The binder covers a patch of a uracil-DNA glycosylase-like domain-containing protein from Bacillota, where a helix, a loop and neighbouring strands meet. This surface offers tryptophan rings, charged side chains and exposed backbone. The binder is a helical miniprotein of 66 residues.

Target sequence: MCEDSYISAKIKIVYILKEVNDIDGGNWDLREFIRNGARANTWNNITRWTLGIINIDKELCWDEIENITIEQRKKYLKSICVINLKKTPGDYVCNENELCRIAKEDKLYLKKQISLYDPDLIICCGTSDIYHSIFNEPVEWKRTNRGIWYYEYKKDKYLISYLHPEARVRDNLLFYGLIDAIKEIKGIEK

Starting binder sequence: SMDAKYVRAGLRNAKKYGADDPFLRRFLKMYMRNSELSREEIIREAETMENPKVVQAARELLDELQ

The binder's first helix follows the target from N136 to R143, while its second lies against target S128, D129, H132, S133, W141 and W149. Every structure and outcome here is a computed view of the interface, and none comes from an experiment. Each mutant is compared with the parent sequence, meaning the best design up to that point.

## Mutant 1: positions 17, 24 and 26

The first mutant is Y17->L + L24->K + R26->W. Binder Y17 rests against target K142, R143 and W149 and hydrogen-bonds to the R143 backbone. Binder L24 touches target W141 and W149, and binder R26 forms a salt bridge with target D129.

In this variant, the binder's predicted hold on the target is far weaker, and no reliable bound arrangement emerges. Losing the hydrogen bond, losing the salt bridge or placing a charge beside the tryptophans could each be responsible.

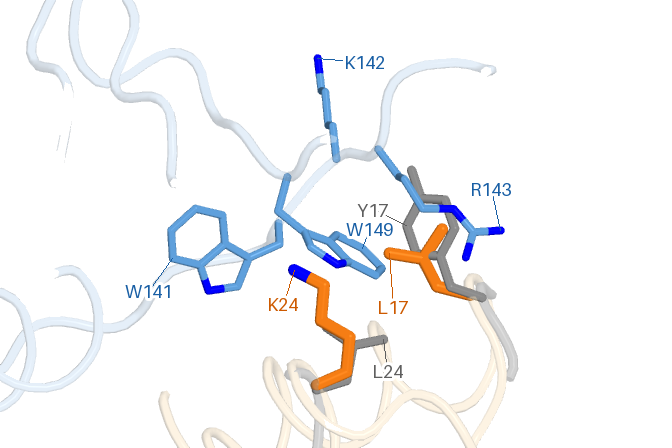
Y17->L and L24->K are overlaid on the parent's pose near target W141, K142, R143 and W149, with old side chains gray, new ones orange and target residues blue. These views use one predicted model apiece and draw its polar contacts as dashes; only those that persist from model to model count as bonds in the text.

## Mutant 2: position 6

Y6->I replaces a first-helix tyrosine that lies along target N136, E137 and P138 and hydrogen-bonds to the N136 backbone.

For predicted binding, the substitution is strongly detrimental, leaving the binder's placement uncertain. Isoleucine is shorter, branches near the backbone and has no polar tip, so it may be poorly shaped to reach this loop.

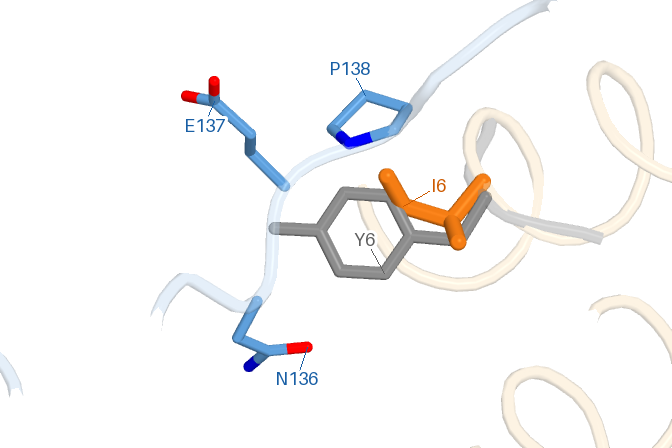
Y6->I is overlaid on the parent's pose beside target N136, E137 and P138.

## Mutant 3: positions 9, 27 and 30

A9->P + F27->K + M30->Q involves both interface helices. Binder A9 only grazes target P138, V139 and E140. Binder F27 contacts target S128, D129, H132 and W141, and binder M30 leans on target H132 and S133.

The combination appears to improve predicted binding, and it becomes the parent sequence. P9 settles against the loop residues that alanine grazed. K27 keeps contact with W141 while adding a hydrogen bond to S128 and a salt bridge to D129. Q30 retains methionine's neighbours and hydrogen-bonds to the D129 backbone.

Elsewhere, binder Y31 gains contact with target P138, and binder N34 hydrogen-bonds to target N136. Binder Y6 now touches only P138, and binder L24 only W149. Polar side chains plausibly suit the target helix's serine and aspartate, but no single substitution can take the credit.

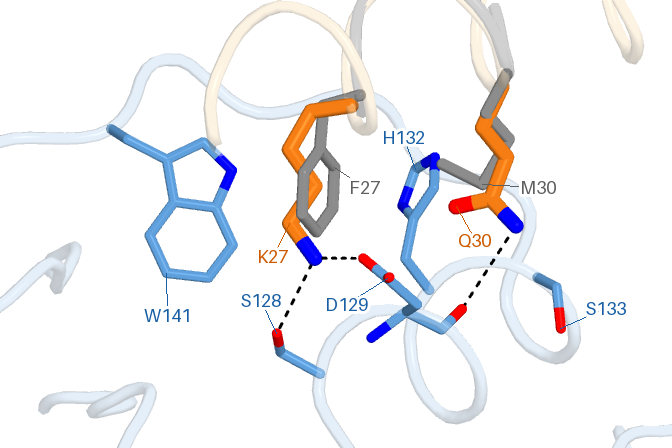
F27->K and M30->Q are shown with target S128, D129, H132, S133 and W141.

## Mutant 4: position 12

R12->P replaces a first-helix arginine that lies against target E140 and pairs with its charge.

The predicted result is a large setback, with no dependable model of the complex. Proline cannot form the salt bridge and lacks the backbone hydrogen that a helix normally uses, so both charge and shape may suffer.

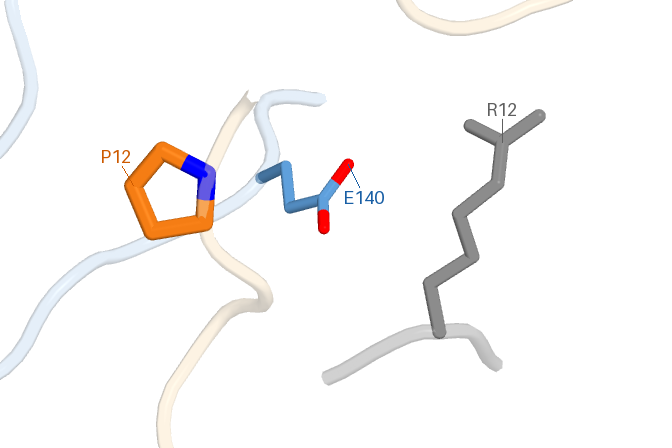
R12->P is overlaid on the parent's pose next to target E140.

## Mutant 5: positions 6, 23 and 24

Next comes Y6->R + F23->L + L24->F. Binder Y6 touches target P138. On the second helix, F23 sits against target W141, W149 and S161, and L24 against W149.

This variant's hold on the target is predicted to be far weaker, and its position is unresolved. Reshaping the side chains that face the tryptophans may spoil the fit, although this mutant cannot separate the substitutions.

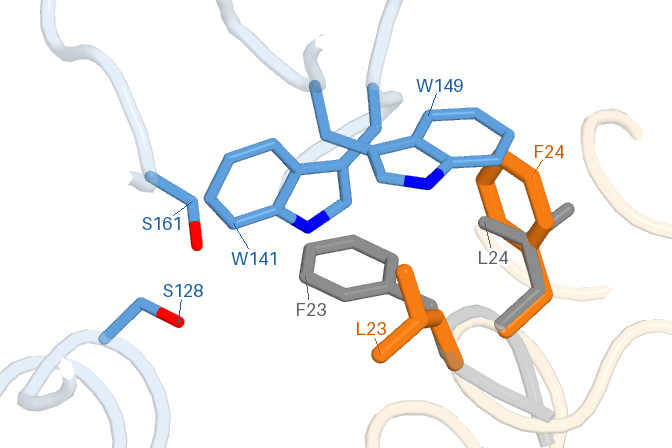
F23->L and L24->F are overlaid on the parent's pose with target S128, W141, W149 and S161.

## Mutant 6: position 24

L24->W enlarges the binder leucine that touches target W149.

For modelled binding, this is highly detrimental. W24 contacts target W141 instead. Binder D21 gains a salt bridge to target R143 and binder K27 reaches H132, but binder N13, Q30 and Y31 lose their packing against target E140, S133 and P138, respectively. The bulky ring probably shifts the binder, disturbing contacts well beyond its own site.

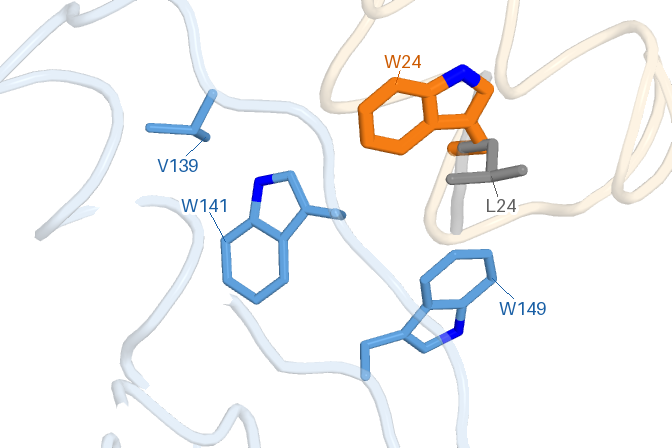
L24->W is shown with target V139, W141 and W149.

## Mutant 7: position 6

Y6->R, now on its own, replaces the binder tyrosine resting on target P138.

It appears to improve computed binding and joins the parent sequence. R6 keeps the P138 contact and hydrogen-bonds to both the backbone and side chain of target N136. A long side chain ending in hydrogen-bond donors seems to suit this loop in a way isoleucine does not. The result also points to the substitutions at 23 and 24 as the likely trouble in mutant 5.

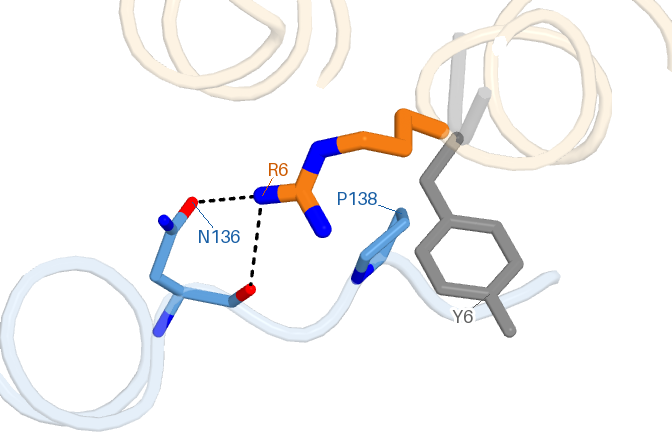
Y6->R is shown beside target N136 and P138.

## Mutant 8: position 21

D21->E lengthens a binder loop residue that only brushes target W149.

In summary, the prediction is a neutral change, so the parent keeps D21. E21 makes fuller contact with W149, but the charge is the same and the added contact apparently matters little.

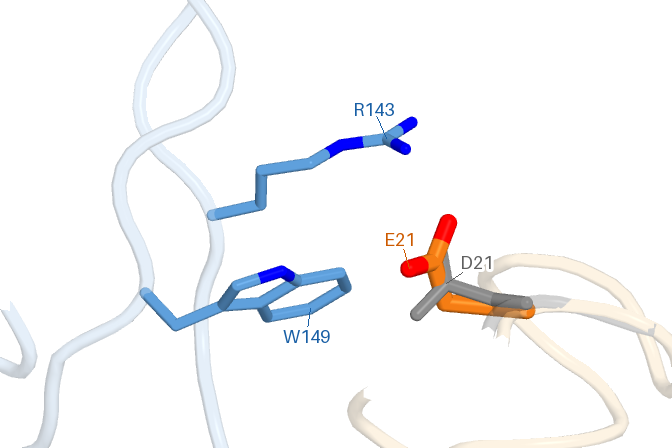
D21->E is shown near target R143 and W149.

## Mutant 9: positions 10, 24 and 34

This mutant is G10->L + L24->I + N34->R. Binder G10 has no consistent target contact, L24 touches target W149, and N34 hydrogen-bonds to target N136.

The binder's predicted hold is essentially unchanged, and the parent stays. L10 reaches target P138, I24 keeps W149, and R34 contacts target S133 and N136, bonding to the S133 backbone. Other gains include a salt bridge from binder D21 to target R143. However, binder R6 and Y31 lose hydrogen bonds, and P9 leaves P138, so gains and losses may cancel.

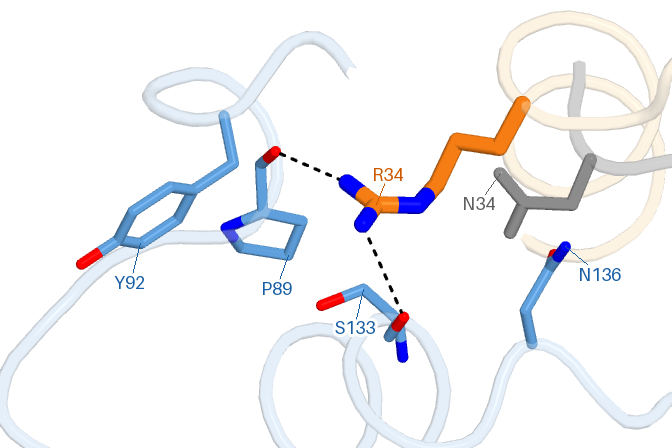
N34->R is shown with target P89, Y92, S133 and N136.

## Mutant 10: positions 13, 23 and 24

In N13->L + F23->Y + L24->R, all the sites face the target's strands. Binder N13 touches target E140 and W141 and hydrogen-bonds to the W141 backbone. Binder F23 meets W141, W149 and S161, and L24 meets W149.

For predicted binding, the set is severely detrimental, and no trustworthy pose results. Leucine cannot supply asparagine's hydrogen bond, while a new hydroxyl and charge may be costly to bury against the tryptophans.

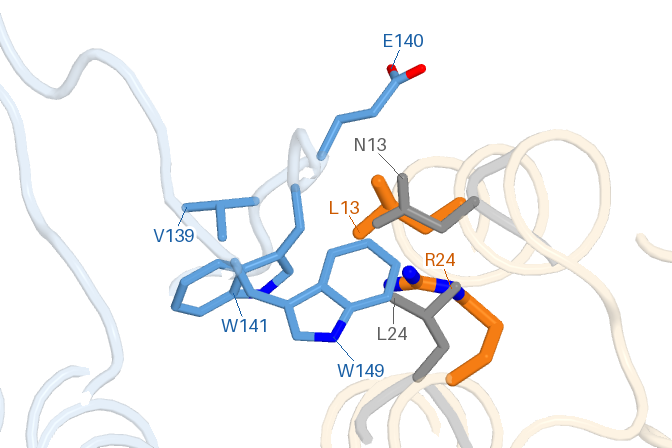
N13->L and L24->R are overlaid on the parent's pose with target V139, E140, W141 and W149.

## Mutant 11: positions 21, 30 and 34

D21->E + Q30->M + N34->R combines side chains seen earlier. Binder D21 skims target W149, Q30 touches target H132 and S133 and bonds to the D129 backbone, and N34 bonds to target N136.

The combination appears to have little effect on predicted binding and is not kept. E21 contacts W149, and M30 lies against D129, H132 and S133 without glutamine's hydrogen bond. R34 bonds to the S133 backbone and to N136, while binder R6 loses its bonds to N136. The arginines may be competing for that partner.

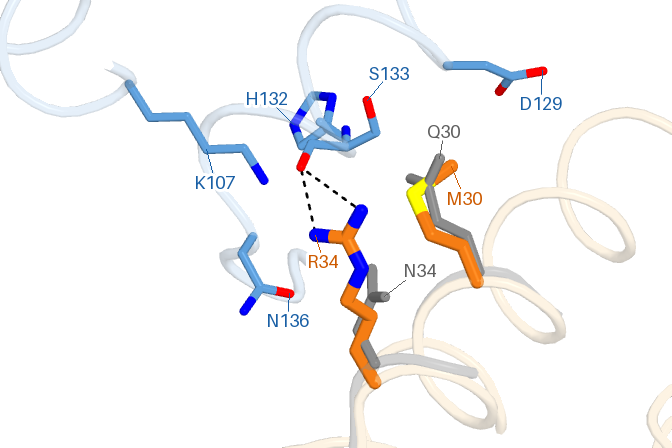
Q30->M and N34->R are shown with target K107, D129, H132, S133 and N136.

## Mutant 12: position 23

F23->L alone removes the binder ring that nestles against target W141, W149 and S161.

The computed outcome is a major setback, with no settled binding position. Leucine is also hydrophobic, so phenylalanine's size and flat aromatic face probably matter. This substitution could be enough to explain mutant 5.

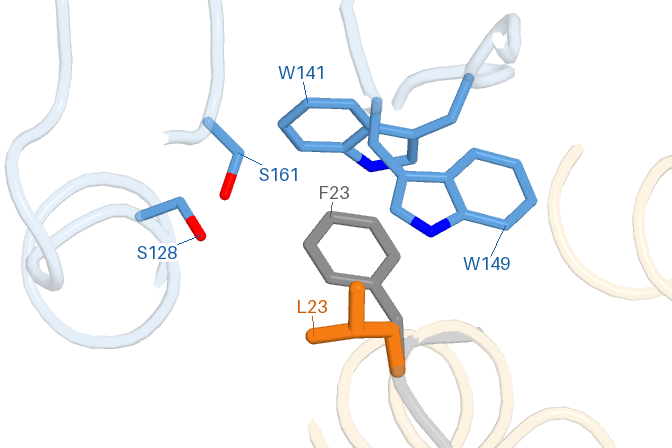
F23->L is overlaid on the parent's pose among target S128, W141, W149 and S161.

## Mutant 13: positions 23, 27 and 30

F23->I + K27->W + Q30->H runs along the binder's second helix. F23 contacts the target tryptophans, K27 bonds to target S128 and D129, and Q30 bonds to the D129 backbone.

Here the expected hold on the target is much weaker, and the complex cannot be modelled with confidence. Losing the ring at 23 may suffice, though exchanging K27's salt bridge for a bulky tryptophan could add to the cost.

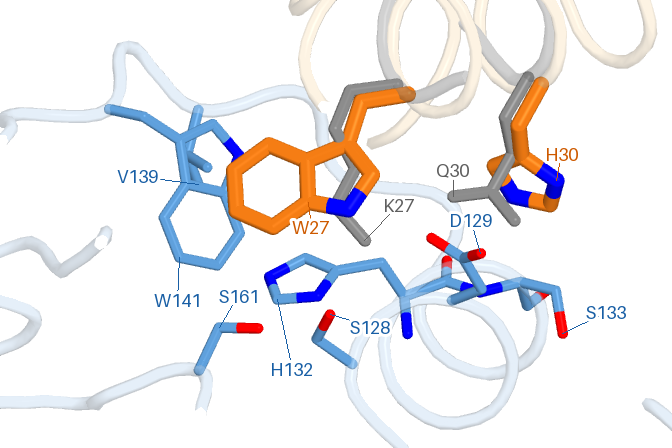
K27->W and Q30->H are overlaid on the parent's pose near target S128, D129, H132, S133 and W141.

## Mutant 14: positions 9, 21 and 26

P9->R + D21->N + R26->K alters scattered sites. Binder P9 sits against target P138, V139 and E140, D21 lightly touches target W149, and R26 pairs with target D129.

For predicted binding, the combination is very detrimental, and the binder finds no clear placement. Arginine may be too large for proline's position, but the lost charge at 21 or the shorter reach at 26 could also contribute.

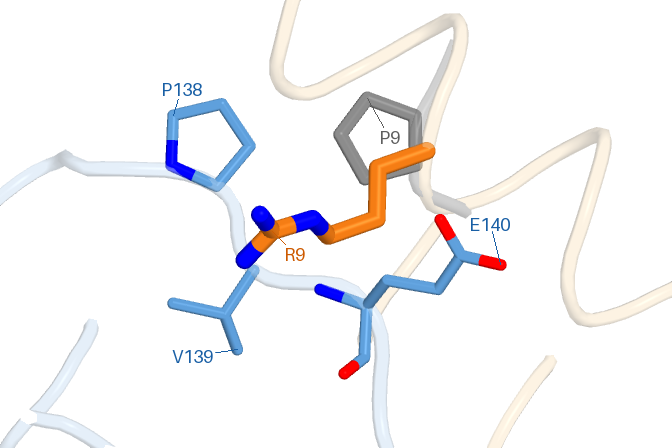
P9->R is overlaid on the parent's pose beside target P138, V139 and E140.

## Mutant 15: position 23

F23->K puts a flexible, charged side chain where the binder's ring meets target W141, W149 and S161.

It appears to impair modelled binding greatly, leaving no credible pose. As with leucine, the missing aromatic surface is the likely cause, and burying a charge may add a further penalty.

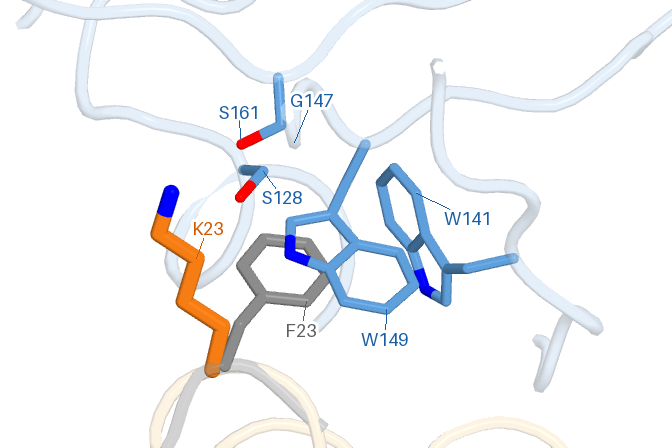
F23->K is overlaid on the parent's pose with target S128, W141, G147, W149 and S161.

## What the predictions favor

The best design carries A9->P + F27->K + M30->Q from mutant 3 and Y6->R from mutant 7. It is predicted to bind better than the starting design, with a confidently modelled interface.

Final binder sequence: SMDAKRVRPGLRNAKKYGADDPFLRRKLKQYMRNSELSREEIIREAETMENPKVVQAARELLDELQ

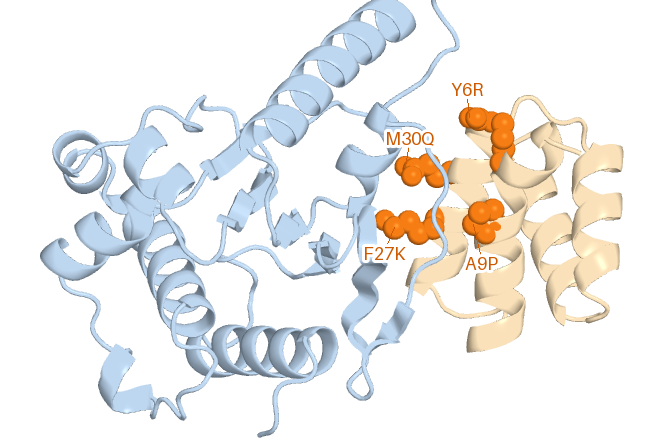
The final complex shows the target in pale blue and the binder in pale orange, with side chains that differ from the start as orange spheres.

Against target W141 and W149, the predictions favor phenylalanine at binder position 23 and a medium-sized aliphatic residue at 24, either leucine or the isoleucine tolerated in one combination. Around this hydrophobic centre they favor polar partners: binder R6 for target N136, R12 for target E140, and R26 and K27 for target D129. Binder P9 fits against the target loop, while N13 and Y17 hydrogen-bond to strand backbone. The evidence for positions 9, 13, 17, 26 and 27 comes only from combined substitutions. Positions 10, 21, 30 and 34 seem more permissive, given the neutral mutants that alter them.

The predictions argue against leucine or lysine at 23, tryptophan at 24, isoleucine at 6 and proline at 12. They also suggest judging any new contact by the whole interface, because a gain at one position can come with losses at others.